# Nanobody mutations at the interface with a peptidoglycan deacetylase

The target is peptidoglycan N-acetylglucosamine deacetylase from Nocardiopsis.

Target sequence: MHRAAVGGVLATTGLLSLTTLPAAAETERTTPDCDNVKCVALTFDDGPGRYTDELLDILDENDAKATFYLLGSKLDSYTEEVERMVDEDHEVGNHTWDHADLADLSAGEIKEDLDRTDKAIKDVTGQMPTTMRPPYGSLSDTARETIDKPMLLWDVDTLDWQHRDPETTVDIAAEETDEGSVLLFHDIHETTVDAIPDVLDTLSEDGYEFVTVDEMMGSEVESGSAYSDARSLD

Starting nanobody, numbered sequentially along the chain: QVQLQESGGGLVQAGGSLRLSCAASGYSVRYLIVGWYRQAPGKEREFVAAIYTARRTEYADSVKGRFTISRDNAKNTVYLQMNSLKPEDTAVYYCAARKSGRDVFDYWGQGTQVTVSS

The two are predicted to dock like this:
Amino acid sequence: MHRAAVGGVLATTGLLSLTTLPAAAETERTTPDCDNVKCVALTFDDGPGRYTDELLDILDENDAKATFYLLGSKLDSYTEEVERMVDEDHEVGNHTWDHADLADLSAGEIKEDLDRTDKAIKDVTGQMPTTMRPPYGSLSDTARETIDKPMLLWDVDTLDWQHRDPETTVDIAAEETDEGSVLLFHDIHETTVDAIPDVLDTLSEDGYEFVTVDEMMGSEVESGSAYSDARSLD
Amino acid sequence: QVQLQESGGGLVQAGGSLRLSCAASGYSVRYLIVGWYRQAPGKEREFVAAIYTARRTEYADSVKGRFTISRDNAKNTVYLQMNSLKPEDTAVYYCAARKSGRDVFDYWGQGTQVTVSS
Repeated sequence: MHRAAVGGVLATTGLLSLTTLPAAAETERTTPDCDNVKCVALTFDDGPGRYTDELLDILDENDAKATFYLLGSKLDSYTEEVERMVDEDHEVGNHTWDHADLADLSAGEIKEDLDRTDKAIKDVTGQMPTTMRPPYGSLSDTARETIDKPMLLWDVDTLDWQHRDPETTVDIAAEETDEGSVLLFHDIHETTVDAIPDVLDTLSEDGYEFVTVDEMMGSEVESGSAYSDARSLD
Repeated sequence: QVQLQESGGGLVQAGGSLRLSCAASGYSVRYLIVGWYRQAPGKEREFVAAIYTARRTEYADSVKGRFTISRDNAKNTVYLQMNSLKPEDTAVYYCAARKSGRDVFDYWGQGTQVTVSS
């Protein structure tokens, strides 16, 4: 009595075609070849914060990628913004839990702070930070011996945190940037974020490409060493 | 942890020159904001010059054009070149430093005497 059931069951094997359709491939960023183009790394300390979304919009509009050295203590208040950083191909690095000066800490305290901050960043982003920046650029002998990440300093300090003037931020970036530079900004300041469109325009006119620290120098840096730019790789 | 040691002070005739040095230890001078201050007897300590982690420098009006601040990262040292010295430049000169991102100078040297004779 069930001769049509065989044909009906085989007709449902046509639904297997829907299950075999390839999933849409994720688009991956094509990393610039910093051996053949002039790369610079824009880096932003002390976020996430109230200006993070605006900064990410500016970077996206300009096809620029950056590195954010985040405070662990701020992640819970800005979880969506931090997820957006990774989703938009920016790098997230460790800037300690609450901006402690690591020269004031014991080796055990340094390790605990960085491990706590790493875990918090990984919990939000799904990725372990590969680099860190010490608050104040402060690297005691104890810190250098204890930290098991590449440590990123800078060769261009915009002094944005002190002068709070977008035009001065742009002038310093334009005058001091060279191929392989790591530029220091603090996007917790509205005046810093206000300067970024003109920073991007000016440096783009000079032929620079904006990449993450990892893209520019990640294969060349070693845990336990500090770097100011891609030119002085140890 | 940051330690600063001044040198290069002394007695010099008016119109002469001196170079002060501020040697840093325990921290790279590249990432310090380094200032020079001076204090004459009976006066308050006053700002002279500063060098930032970028190329930016700053000078008190009384020394502009005569004094030049500079940094030698390889020697971990900041210099104050003092030209066209005047008797009113006579003071104890202090090197001071702050880490980038701090708003006060936390680290001070012991001072070096500069005496400009007429």

All structures and effects described here are predictions, and none rests on measurement.

## CDR2 and CDR3 around target D157 and E176

Predicted affinity for the Y52P/R98Y/S100F candidate drops sharply. In the starting binder, Y52 and R98 hydrogen-bond to target Q162, while S100 lies against target W154 and bonds to D157. The candidate has no reliable pose, so the loss of these polar contacts is only a possible cause.

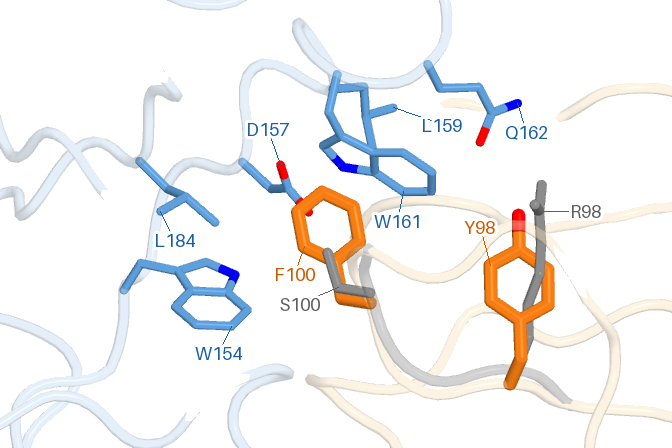
S100F and R98Y, overlaid on the earlier pose near target W154, D157 and Q162, with old side chains gray, new ones orange and target residues blue. Dashes in these pictures mark polar contacts in a single prediction; the description keeps to bonds found in a majority of the models.

With T53K, the binder is expected to grip the target far worse. T53 hydrogen-bonds to target D157, and although lysine could pair with that acid, no dependable binding mode emerges. The long side chain may not fit, and the starting design remains the current lead.

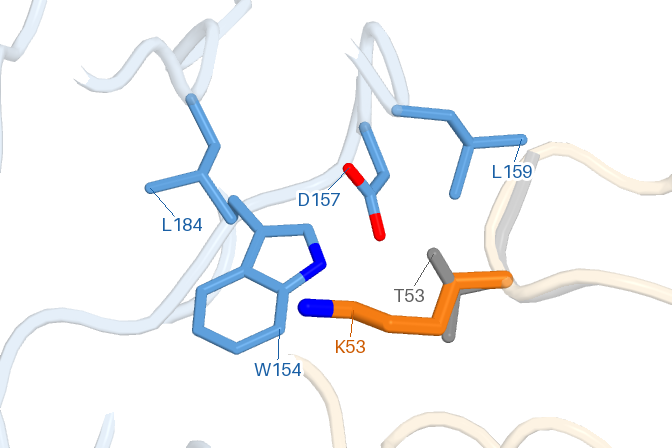
T53K, overlaid on the earlier pose near target W154, D157 and L159.

For A54K/R56L, the computed binding verdict is strongly favorable. A54 only grazes the target, whereas K54 forms a salt bridge with target D155 and bonds to the backbone of D155 and E176. Lysine plausibly suits this acidic patch, despite the like charge of target R231 nearby. L56 only brushes target L159, where R56 packed.

Elsewhere, binder T53 switches its hydrogen bond from target D157 to E176, binder R30 pairs with target D229, and binder Y31 and Y52 lose hydrogen bonds. Neither mutation is tested alone, and both enter the current lead.

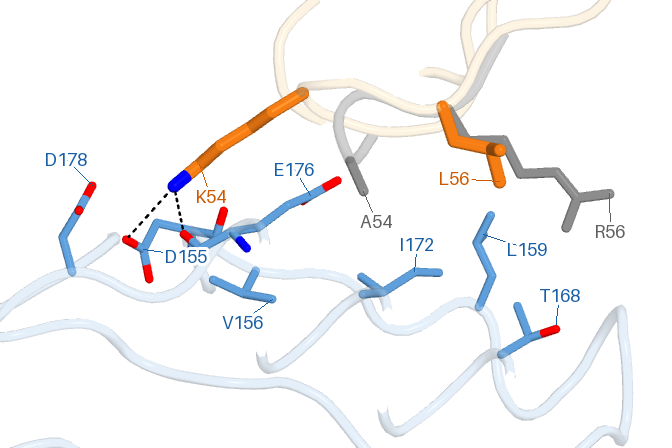
A54K and R56L beside target D155, L159, I172 and E176.

## CDR1 and CDR2 along target L153 to Q162

Predicted affinity for the I33N variant falls steeply. I33 lightly touches target L159, W161 and Q162, while N33 reaches only L159. Binder T53 also shifts off target L159, and binder K54 loses its bond to the target D155 backbone. A polar amide may be poorly suited to this largely hydrophobic spot.

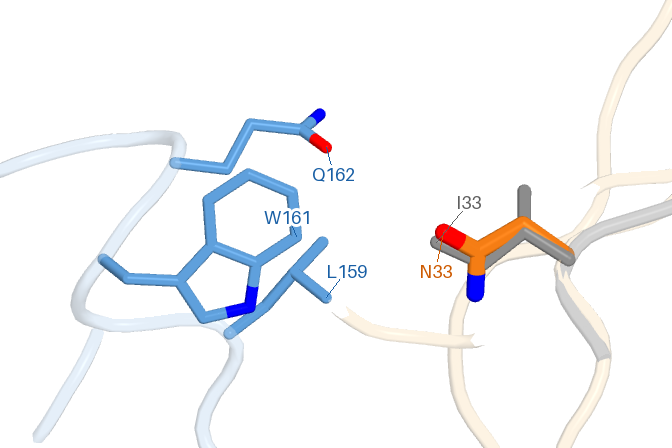
I33N near target L159, W161 and Q162.

With Y27F/R30Y/K54V, the modelled grip is far weaker. F27 still rests on target S138 but lacks the hydroxyl for bonding to the target Y136 backbone. Y30 packs against target D155 and V54 against target V156 and E176, replacing salt bridges to D229 and D155. Trading polar contacts for packing may be costly on this acidic surface, though the mutations cannot be separated.

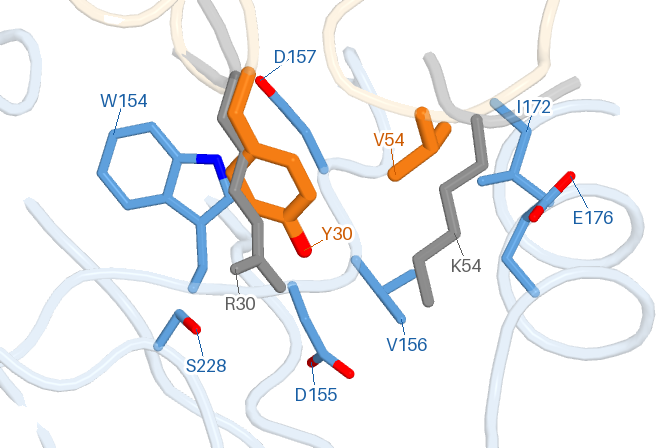
K54V and R30Y near target D155, V156, E176 and S228.

For Y31N, the predicted binding verdict is favorable. N31 keeps the tyrosine's packing against target L153 and W154 and adds hydrogen bonds to target S228 and the W154 backbone. The short amide appears better placed to reach these partners. Nearby, binder R30 gives up its own bond to target S228, and binder Y27 shifts toward target G137. Y31N joins the current lead.

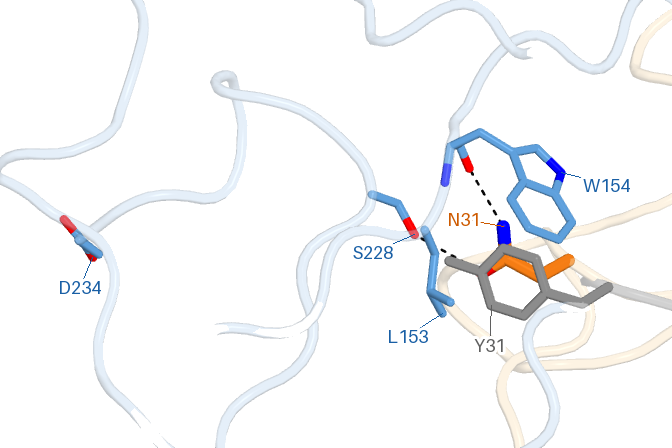
Y31N beside target L153, W154 and S228.

## CDR3 near target Y136 and W161, with the neighboring loops

Predicted affinity for Y52L/G101V goes down sharply. In the current lead, Y52 lies against target L159, and G101 skims target Y136 and W161. The candidate cannot be placed with confidence. Valine may crowd a space that glycine fits, or the lost aromatic ring may matter.

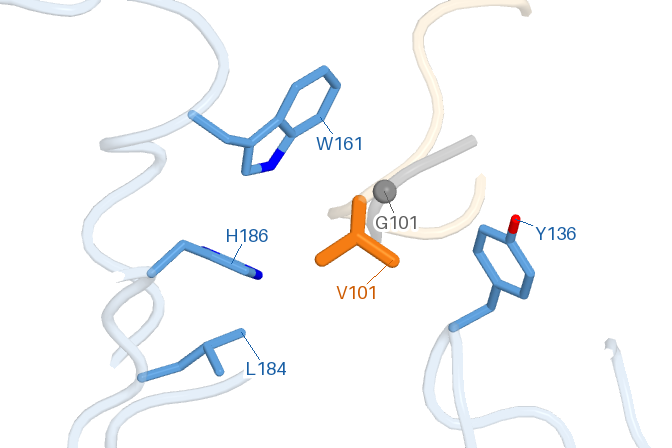
G101V near target Y136, W161 and H186.

With Y27Q/R30T/G101W, the binder is predicted to hold the target far less well. The mutations replace Y27, which bonds to the target G137 backbone, and R30, which pairs with target D229. No trustworthy pose shows what the new residues do, but a bulky indole in place of G101 could obstruct CDR3.

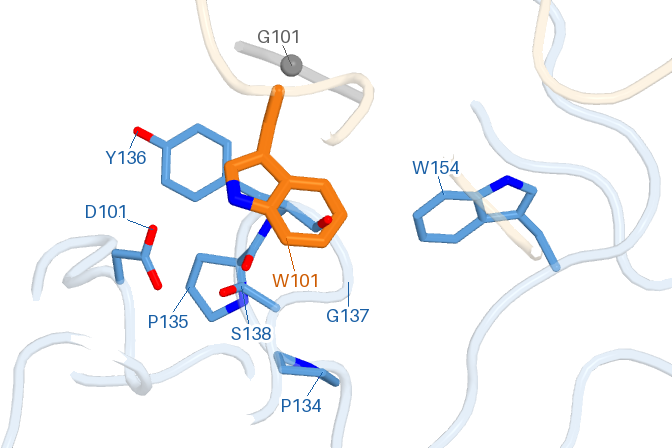
G101W, overlaid on the earlier pose near target Y136, G137 and W154.

The computed binding verdict on R30L/N31Y/K54A is strongly unfavorable. The candidate undoes the substitutions at positions 31 and 54, removing the amide that bonds to target W154 and the lysine that now pairs with target D155 and D178. L30 also cannot form a salt bridge with target D229. These losses are a likely cause, although the new pose is unresolved.

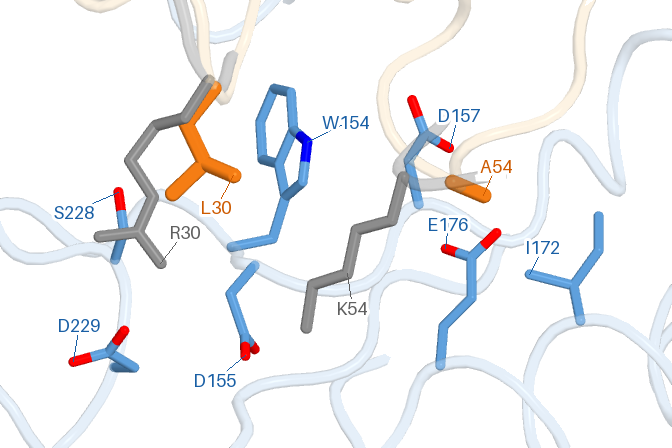
K54A and R30L, overlaid on the earlier pose near target D155, E176 and D229.

Predicted affinity for R30H/Y52F/G101Y is far lower, again without a reliable pose. F52 retains a ring that could meet target L159, but H30 is a poorer charge partner for target D229. Y101 again puts bulk in place of glycine, strengthening the suspicion that this position needs to stay small.

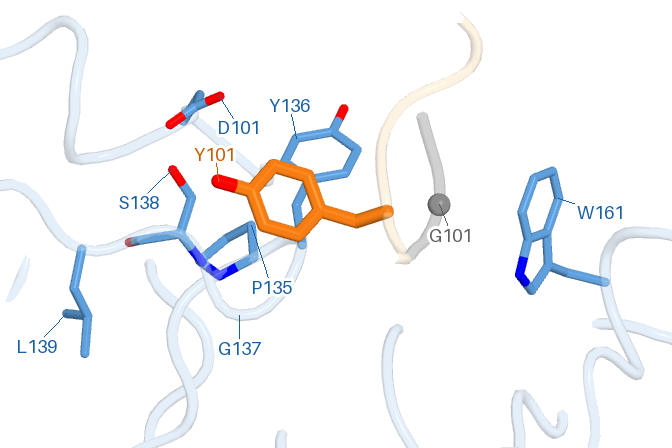
G101Y, overlaid on the earlier pose near target Y136, S138 and W161.

With L56N/S100L, the expected grip is much worse. L56 makes only glancing contact, whereas S100 sits against target W154 and hydrogen-bonds to D157, which a leucine side chain cannot do. S100L is the likelier cause, but the candidate's placement is uncertain and neither mutation is isolated.

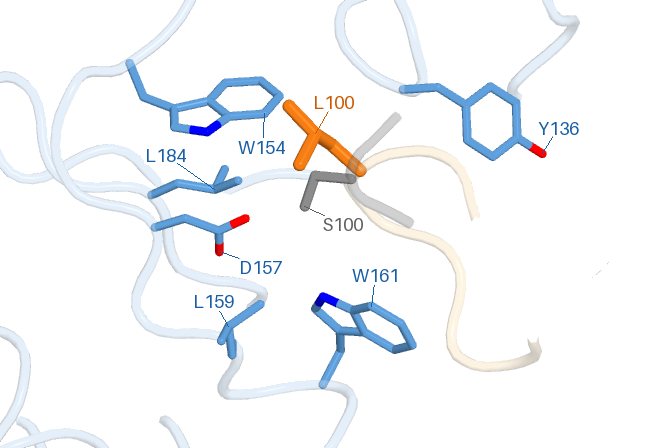
S100L near target W154, D157 and W161.

For R30W/K99R/R102Y, the modelled binding verdict is strongly unfavorable. W30 gives up the salt bridge to target D229 for contacts with W154 and D155. Y102 reduces the salt bridge with target D101 to a hydrogen bond, while R99 gains a bridge to that same acid and keeps the bond to target S138. With gains offsetting losses, the contacts do not explain so large a decline.

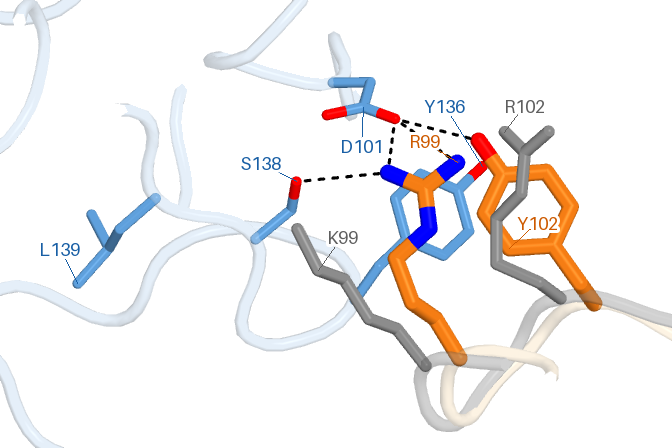
K99R and R102Y beside target D101, Y136 and S138.

Predicted affinity for G26R/R55K/G101R drops steeply, and no convincing pose is found. G26 lies close to target R144, so arginine there may be repelled. K55 preserves the charge of R55, which rests on target E176, while R101 is another large replacement for the CDR3 glycine.

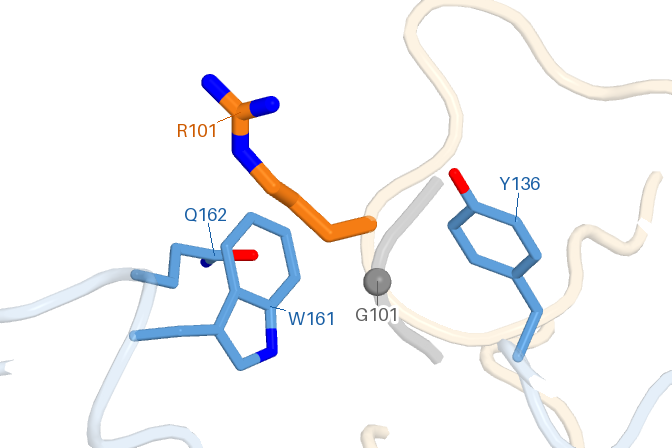
G101R, overlaid on the earlier pose near target Y136, W161 and Q162.

## Loop contacts around target R144, W161 and E176

With I33P/Y52H/R55S, the computed grip is far worse. P33 has no stable target contact, and H52 only grazes target L159, where tyrosine packed. S55 adds a hydrogen bond to target E176, but binder Y27 and S100 lose theirs to target G137 and D157. Weaker packing around target L159, or loop distortion by proline, may outweigh the gains.

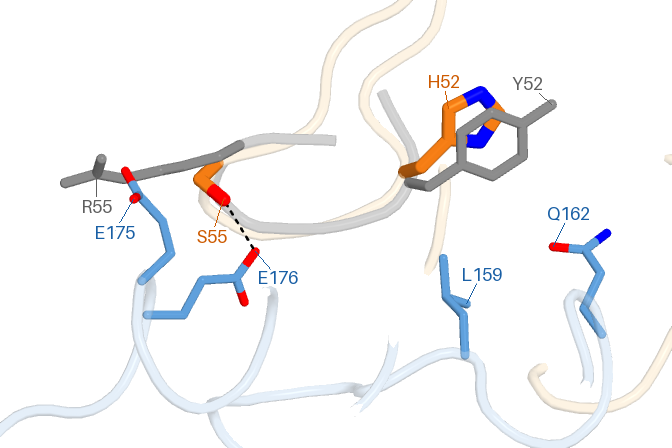
R55S and Y52H near target L159, E175 and E176.

For G26T/Y27M/R30G, the predicted binding verdict is favorable. Where G26 made little contact, T26 rests against target S140 and bonds through its backbone to target R144. M27 loses the tyrosine's hydrogen bond but lies along target G137 and S138. G30 only brushes target W154, giving up the salt bridge to target D229 along with the like-charge approach to R231.

Binder Q1, I33 and K99 also gain contacts with target D104, W161 and D101, respectively. CDR1 may settle better as a whole, and all three mutations pass into the current lead without individual credit.

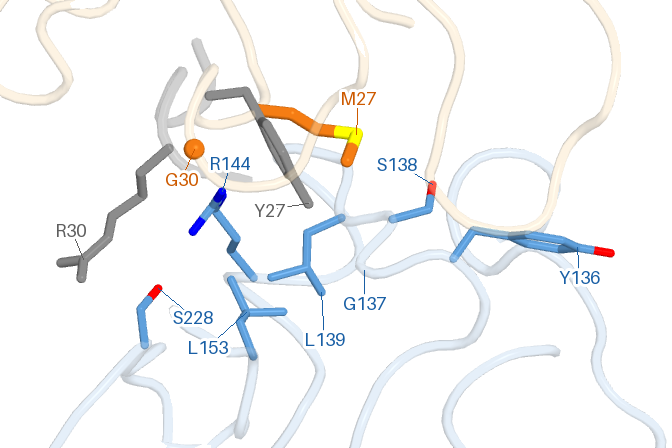
Y27M and R30G near target G137, S138, R144 and S228.

Predicted affinity for S100T/G101K falls sharply. In the current lead, S100 hydrogen-bonds to target D157 and W161. Threonine keeps a hydroxyl but adds a methyl group, and lysine puts a long chain where G101 skims target Y136 and W161. Crowding is plausible, but there is no dependable pose to confirm it.

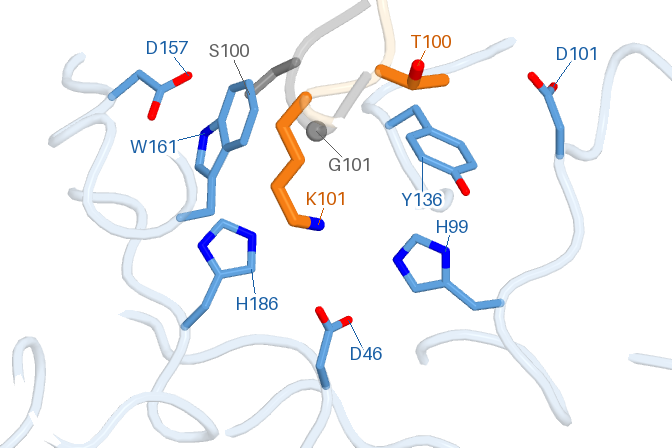
S100T and G101K, overlaid on the earlier pose near target Y136, D157 and W161.

## The whole interface

The best design carries G26T/Y27M/R30G/Y31N/A54K/R56L. It is predicted to bind far better than the starting nanobody, and its interface is modelled with confidence.

Final sequence: QVQLQESGGGLVQAGGSLRLSCAASTMSVGNLIVGWYRQAPGKEREFVAAIYTKRLTEYADSVKGRFTISRDNAKNTVYLQMNSLKPEDTAVYYCAARKSGRDVFDYWGQGTQVTVSS

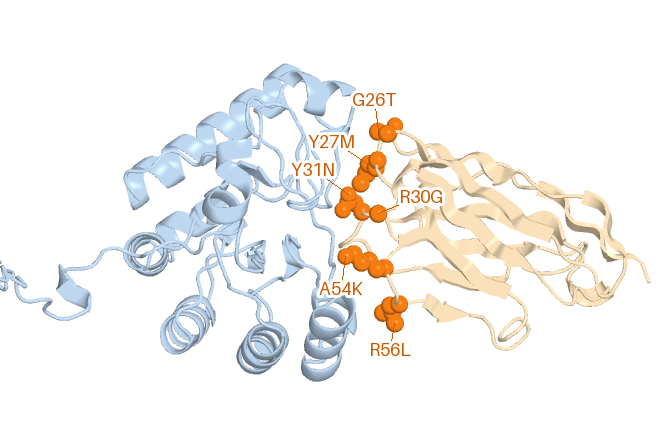
The final complex, with the target pale blue, the binder pale orange and side chains that differ from the start as orange spheres.

The predictions favor positive charge at specific acidic sites: binder K54 at target D155 and D178, and binder K99 and R102 at target D101. They also favor short polar side chains along target W154, namely N31, the only improvement isolated by a single mutation, and S100, which also bonds to target D157 and W161. Binder T53 and R55 hold target E176, and binder R98 bonds to target Q162.

Hydrophobic packing is favored from binder I33 and Y52 onto target W161 and L159. In CDR1, T26, M27 and G30 are favored as a set, so a salt bridge from position 30 appears dispensable.

The predictions argue against lysine at binder position 53 and asparagine at 33. They also favor leaving Y52 and K54 in place and keeping S100 and G101 small. Every candidate that replaces one of these four fares far worse, though always alongside other mutations.